# A helical minibinder against Spore-associated protein A

The starting design is a 77-residue minibinder directed at Spore-associated protein A from Actinomycetes.

Target sequence: MARTKRTLTVALAAAAVAATGFTGTAAAAPAAKLAGVRCVGTSFSGTLNTNMAICNSGYTVTMQDNGDLVLRRSNGSPCYASGTRAPGDASATFNKTLVGPPYLDINSVSQGQIGRVWGAHNFTQMGTNASVNNKGEFYVGYKKVGYC

Starting binder: MSEEEREEVRRLMREARRVKGLLEELERRGYAENPVFHALVQLLFRANAKFLANPGKYRDEFVRALEEIRRGAEALQ

Predicted structure:
């Protein structure tokens, strides 16, 4: 399961510093395992870069370098995947809306936008981030898009 | 709350969802930057929050808010 660090590990550490809003660029590689993934918090409202995750109580939602956005249990088994695939680095960007549903755009360095994950507001509140809770539920705004 | 009151809450919630749909369409058509549109959206979320917190107290205000939003949305078009 654990794999030797890829040539981009140092660059991803720098990209981890920029998890506060920048997009890193890296050469295409096989999908990274859980190792080498950096948690940025339990939620995000900007861009989740390659090999960054939101994490809670052992659950992770990781933007993988194969273009897939995957919710996993602490043992690494997947519960949800966006189903997006492309070679090279990818990112998930949260798009705020006023009334219509908020969403994540899944973008690939090599192919542009490769998917979208629709979210929701609730009746009284705007959905302003994507999050994972301590029950392993992945939300985009107020829509539960996946769960363990 | 009585069953009659629950039915009225459900009816008004359906009306609010229809009003929300009108604003969603305006947003898709490019009204997101319009200050009148912003005011209508703010009115909707605030009115929804008041109504759900105390339906009996805010029922009439909620009905008036939904009517105002409909008229405002129509006027923008």
């Amino acid at each position: 399961m654990a794999r030797t660090k890829r040539t981009l590990t140092v660059a991803l550490a720098a990209a981890a510093v920029a998890a506060t809003g920048f997009t890193g660029t890296a050469a295409a590689a096989p999908a990274a395992k859980l190792a080498g993934v950096r948690c940025v918090g339990t939620s995000f409202s900007g861009t989740l870069n390659t090999n960054m995750a939101i994490c809670n109580s052992g659950y992770t939602v990781t933007m993988q370098d194969n273009g897939d956005l995957v919710l996993r249990r602490s043992n690494g088994s997947p519960c949800y995947a966006s189903g997006t695939r492309a070679p090279g680095d990818a990112s998930a960007t949260f798009n705020k809306t006023l009334v219509g549903p908020p969403y994540l755009d899944i973008n690939s360095v090599s192919q542009g936008q490769i998917g979208r994950v629709w979210g929701a507001h609730n009746f009284t509140q705007m959905g302003t981030n994507a999050s994972v809770n301590n029950k392993g539920e992945f939300y985009v705004g107020y829509k539960k898009v996946g769960y363990c | 709350m009585s069953e009659e009151e629950r039915e009225e809450v459900r009816r008004l919630m359906r009306e609010a969802r229809r009003v929300k749909g009108l604003l969603e369409e305006l947003e898709r058509r490019g009204y997101a930057e319009n200050p009148v549109f912003h005011a209508l959206v703010q009115l909707l979320f605030r009115a929804n929050a008041k109504f759900l917190a105390n339906p009996g107290k805010y029922r009439d205000e909620f009905v008036r808010a939904l009517e105002e939003i409909r008229r405002g949305a129509e006027a923008l078009q």

The binder lays its first two helices against target loops spanning Thr97 to Gly100 and His121 to Met126. On the first loop, Leu98 meets binder residues Phe37, His38 and Val41, while Val99 meets Lys20, Leu23, Glu24 and Val41. Binder Glu27 hydrogen-bonds to this loop's backbone. On the second, binder residues Met13, Ala16, Phe45, Asn48 and Leu52 surround Phe123, and Asn48 hydrogen-bonds to its backbone.

All structures and binding changes described here come from computation, not laboratory measurement. Each candidate carries substitutions in the binder and is compared with the best design so far.

## 1. L52S

With L52S, predicted binding is sharply reduced. Leu52, on helix 2, rests against target Phe123, and the serine variant has no reliable pose. A hydroxyl may be unwelcome beside the aromatic ring, but the contacts do not establish the cause. Leucine stays.

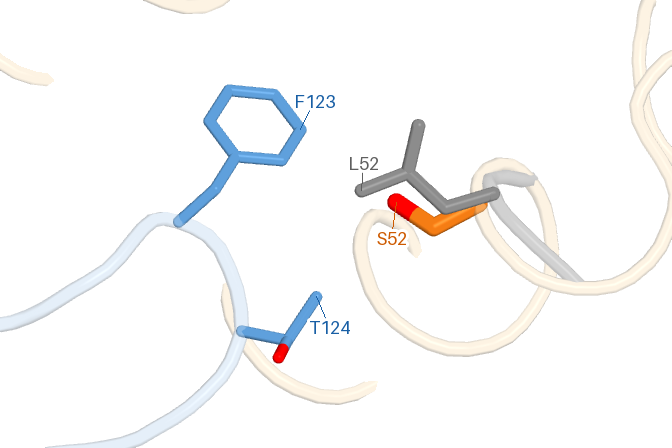
L52S near target Phe123 and Thr124, overlaid on the earlier pose, with the old side chain gray, the new one orange and target residues blue. These views use one predicted model apiece and draw its polar contacts as dashes; a bond that most other predictions lack is treated as absent in the text.

## 2. Q42M and L44F

Together, Q42M and L44F improve predicted binding. Neither helix 2 position touches the target consistently before or after, and binder Lys20 loosens its contact with target Val99. The contacts leave the gain unexplained, and neither substitution can be credited alone. Both are carried forward.

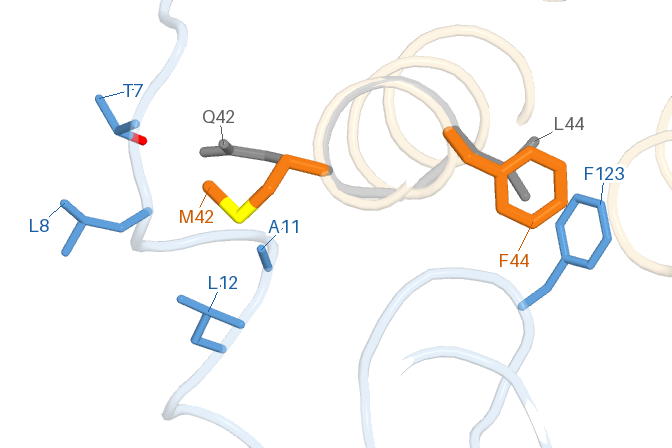
Q42M and L44F with target Thr7, Leu8, Ala11, Leu12 and Phe123, the old binder overlaid on the new pose.

## 3. K50R

K50R leaves predicted binding essentially unchanged. This helix 2 position makes no lasting target contact with either side chain, and the exchange preserves positive charge. Lysine is retained.

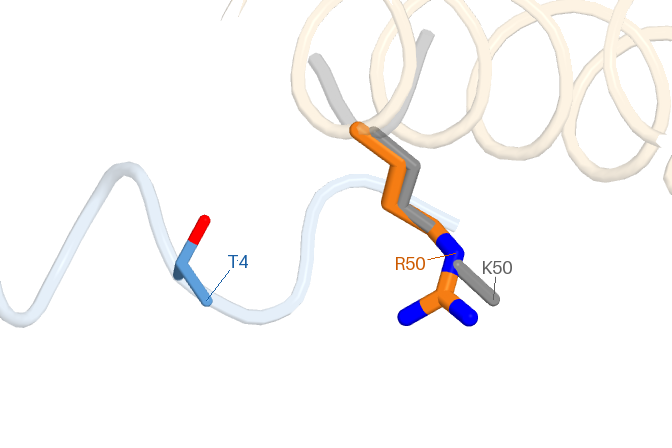
K50R, shown with target Thr4.

## 4. E24K

Predicted binding is greatly reduced by E24K. Glu24, on helix 1, lies against target Val99 and Gly100, whereas the lysine variant cannot be placed with confidence. Those target residues are uncharged, so no salt bridge to them is lost. Added positive charge may instead be unfavorable near the binder's own Lys20 and Arg28. The candidate is dropped.

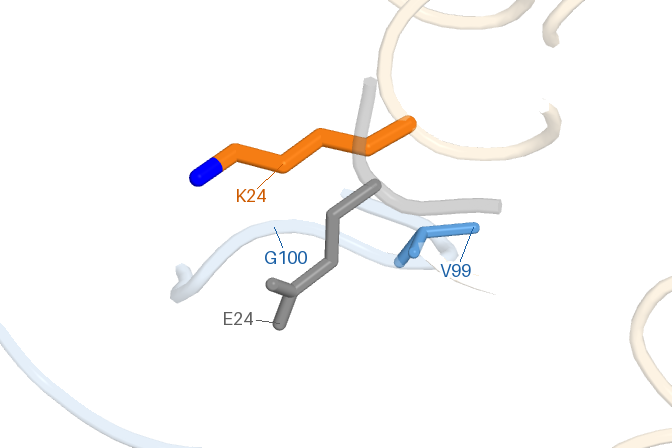
E24K beside target Val99 and Gly100.

## 5. K20P and K50R

Combining K20P with K50R reduces predicted binding severely. Lys20 only grazes target Val99, position 50 has no regular contact, and the variant's pose is uncertain. Since K50R alone was neutral, proline is the likely cause: lacking a backbone NH, it could distort helix 1. Neither is kept.

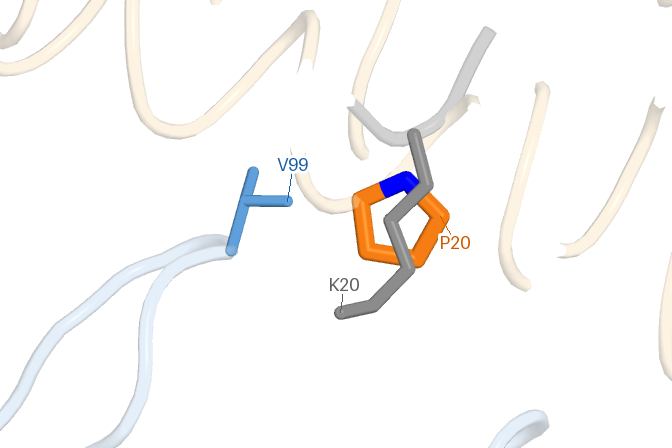
K20P near target Val99, overlaid on the earlier pose.

## 6. L23H and H38M

The pair L23H and H38M gives much reduced predicted binding. Leu23, on helix 1, contacts target Val99, and His38, on helix 2, contacts target Leu98. No dependable pose remains. Polar histidine may suit the valine poorly, though the two effects cannot be separated. Both are discarded.

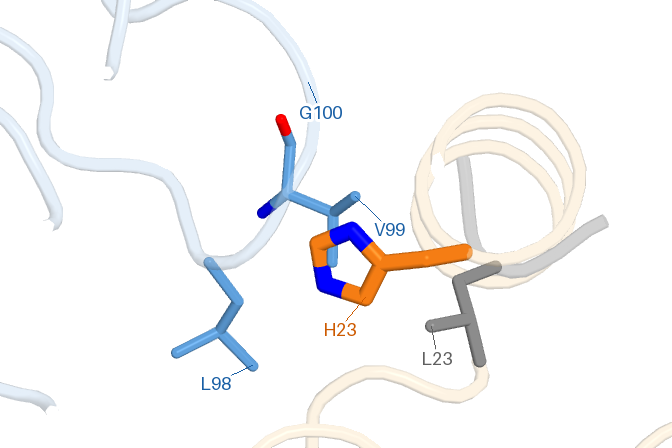
L23H with target Leu98, Val99 and Gly100, overlaid on the earlier pose.

## 7. E27R and F44E

When E27R accompanies F44E, predicted binding is strongly reduced. Glu27, on helix 1, hydrogen-bonds to the backbone of target Leu98, Val99 and Gly100, while Phe44 has no steady contact. The variant finds no convincing placement. Arginine cannot accept hydrogen bonds as a carboxylate does, although the new charge at position 44 may also matter. The pair is set aside.

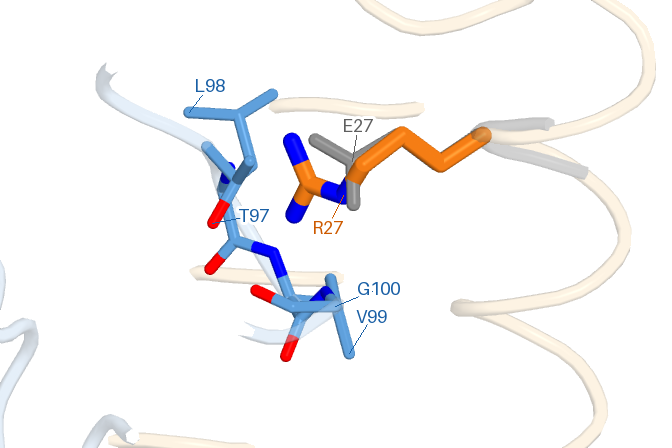
E27R at target Thr97 to Gly100, overlaid on the earlier pose.

## 8. H38Y

Predicted binding improves with H38Y. Tyrosine keeps histidine's contact with target Leu98, and binder Met42 now rests on target Met126. The larger, less polar ring plausibly covers the leucine better. Tyr38 joins Met42 and Phe44 in the best design so far.

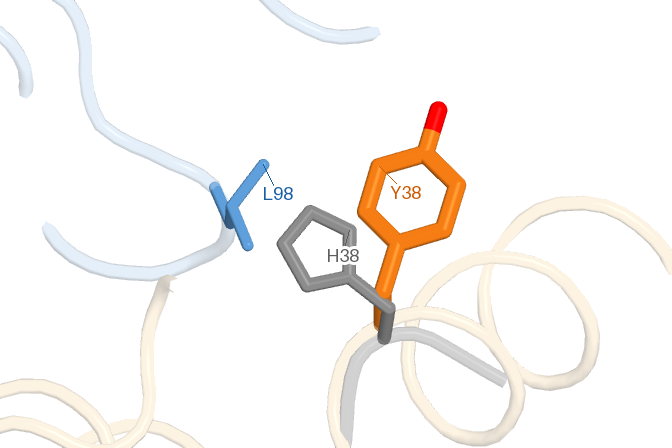
H38Y against target Leu98.

## 9. E27L

E27L brings a large reduction in predicted binding. Leucine could in principle preserve glutamate's packing on target Leu98, but its side chain cannot hydrogen-bond to the loop backbone, and no trustworthy pose emerges. This suggests that the polar bonds are what matter here. Glutamate stays.

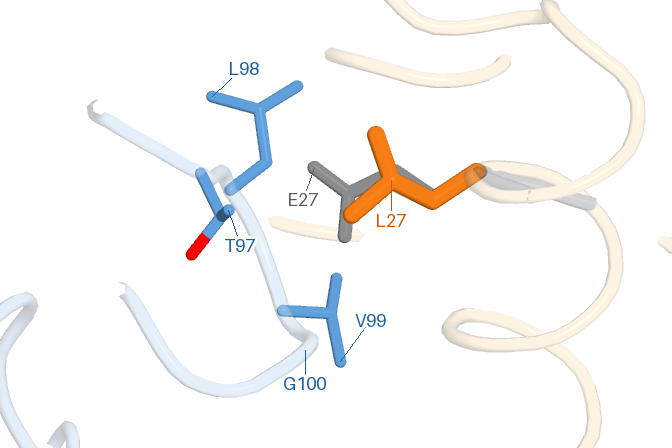
E27L at target Thr97 to Gly100, overlaid on the earlier pose.

## 10. E24Y

After E24Y, predicted binding is about the same. Tyrosine maintains the contacts with target Val99 and Gly100 and reaches Pro101. Binder Glu27 shifts its packing from Leu98 to Val99, and a marginal contact between binder Phe44 and target Phe123 disappears. Position 24 apparently does not need negative charge, despite tolerating lysine poorly. The substitution is not adopted.

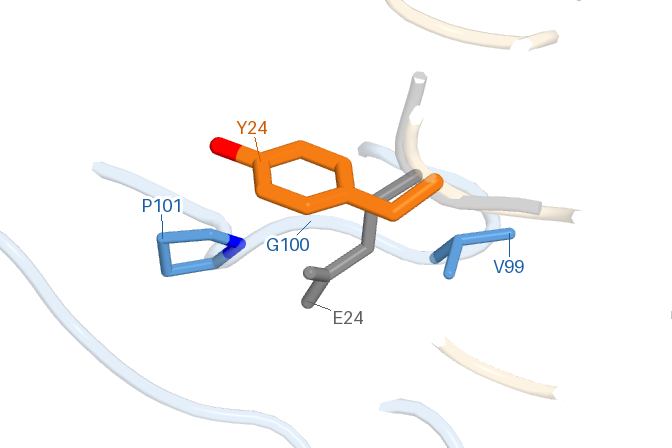
E24Y beside target Val99, Gly100 and Pro101.

## 11. Y38R and N48Q

Y38R with N48Q leaves predicted binding heavily reduced. Arg38 still touches target Leu98, and Gln48, on helix 2, retains both packing and a backbone hydrogen bond with target Phe123. However, binder Phe37 and Val41 lose Leu98, and Met42 loses target Met126. Either longer side chain might displace helix 2, preserving its own contacts at its neighbors' expense. Neither is carried forward.

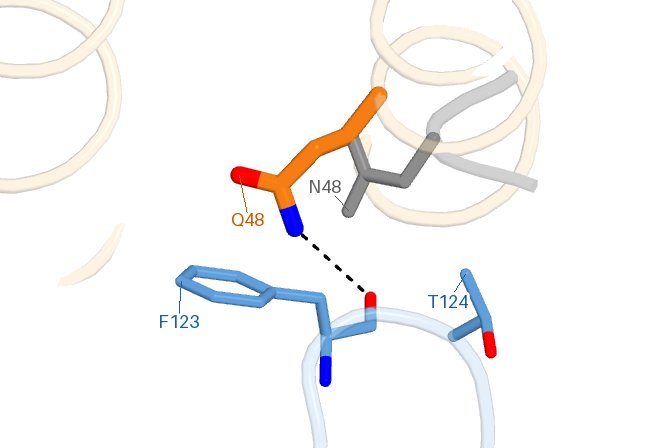
N48Q beside target Phe123 and Thr124.

## 12. F45T

F45T markedly reduces predicted binding. Phe45, on helix 2, spreads across target Phe123, Thr124, Gln125 and Met126, and with threonine the pose becomes unreliable. A short, branched side chain probably cannot cover this stretch. The candidate is dropped.

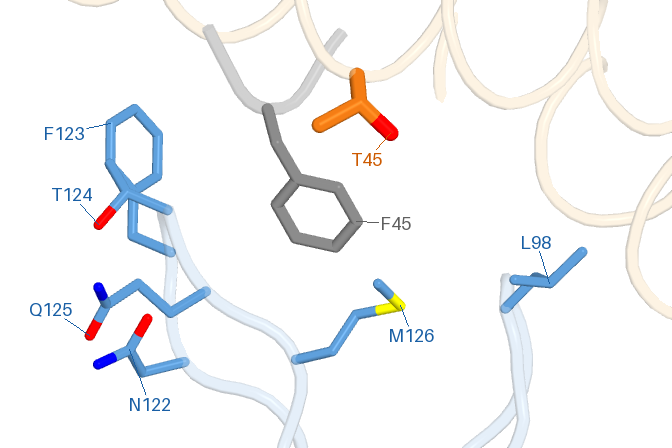
F45T with target Leu98 and Asn122 to Met126.

## 13. F37H

Predicted binding is substantially reduced by F37H. Phe37, on helix 2, leans on target Leu98, and the histidine variant yields no well-defined complex. A smaller, more polar ring is probably a poor partner for leucine and may also weaken the binder's own packing. Phenylalanine stays.

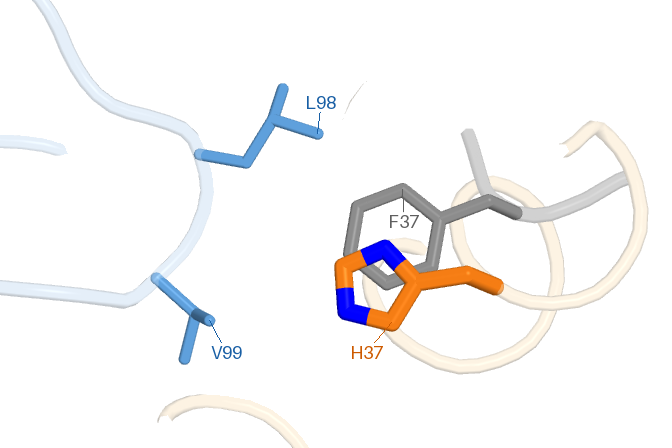
F37H near target Leu98 and Val99.

## 14. L52G

With L52G, predicted binding holds roughly steady. Glycine hardly reaches target Phe123, binder Phe44 loses that ring too, and binder Asn48 gains contact with target Thr124. Leucine's packing therefore seems dispensable, so its removal alone cannot readily explain the serine result. The best design so far keeps Leu52.

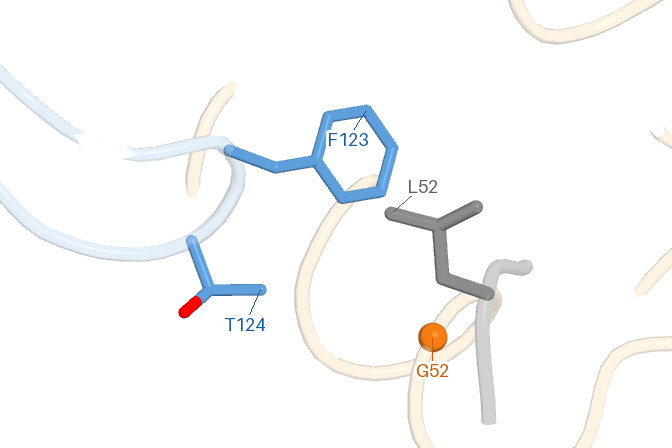
L52G near target Phe123 and Thr124.

## 15. F45Y

F45Y gives improved predicted binding. The ring still covers target Phe123 through Met126, and the new hydroxyl allows a hydrogen bond to the backbone of target Leu98. One side chain now links both loops, which likely accounts for the gain. Tyr45 is carried forward.

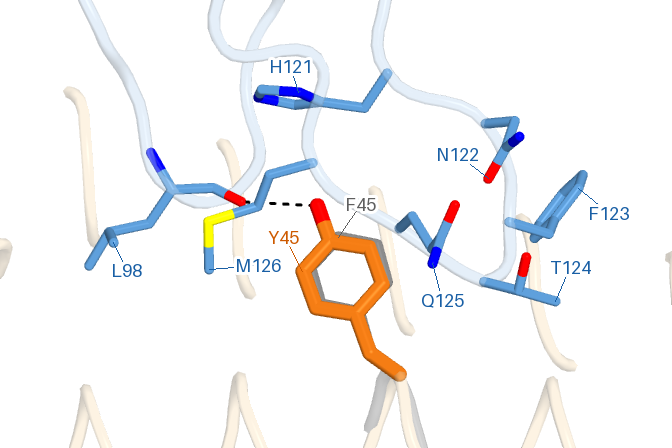
F45Y with target Leu98 and His121 to Met126.

## 16. E27R

Made alone, E27R reduces predicted binding drastically. Glutamate's hydrogen bonds to target Leu98, Val99 and Gly100 give way to an uncertain pose, this time without F44E. Together with the leucine result, this suggests that the loop's backbone NH groups need an acceptor. Glu27 is retained.

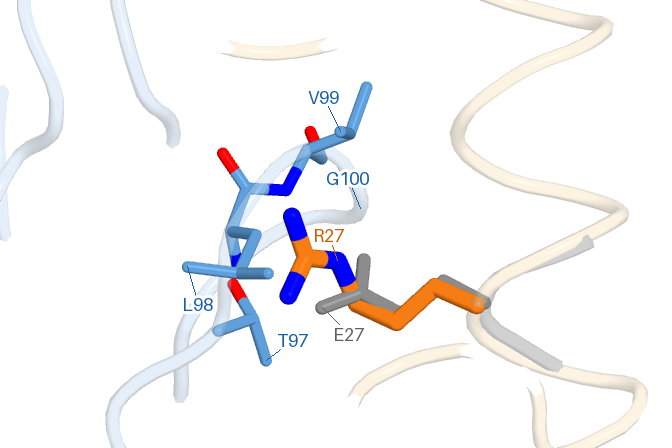
E27R at target Thr97 to Gly100, overlaid on the earlier pose.

## What the target wants from a binder

The best design overall is candidate 15, carrying H38Y, Q42M, L44F and F45Y. Its modelled interface is confident, and its predicted binding is greatly improved over the start.

Final binder: MSEEEREEVRRLMREARRVKGLLEELERRGYAENPVFYALVMLFYRANAKFLANPGKYRDEFVRALEEIRRGAEALQ

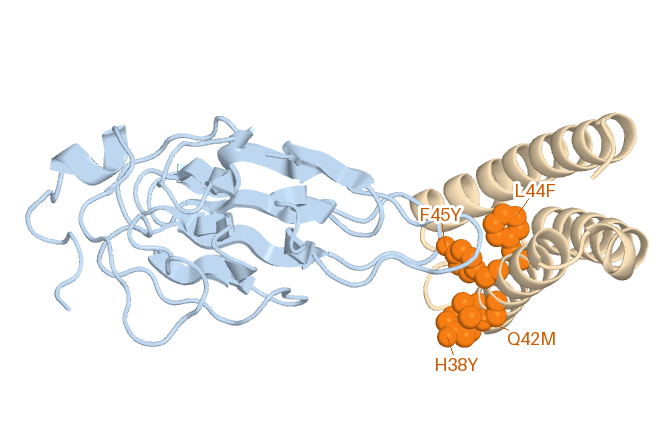
The final complex, with the target pale blue, the binder pale orange and the substituted side chains as orange spheres.

The predictions favor hydrophobic cover for the target's loops, combined with hydrogen bonds to their backbone. At target Leu98 to Gly100, they favor glutamate at binder position 27, with Phe37, Tyr38, Val41 and Leu23 enclosing Leu98 and Val99. Position 45 is best served by tyrosine, whose ring covers one loop while its hydroxyl reaches the other.

Around target Phe123, the final model places binder Met13, Arg17, Phe44 and the hydrogen-bonding Asn48, with Ala49 on target Thr124 and Met42 on target Met126. The benefit of Met42 and Phe44 is seen only as a pair.

The predictions disfavor arginine or leucine at binder position 27, threonine at 45, histidine at 37, lysine at 24, serine at 52 and probably proline within helix 1. L23H with H38M and Y38R with N48Q are also combinations to avoid. Tyrosine at 24, arginine at 50 and glycine at 52 are tolerated, but offer no predicted gain.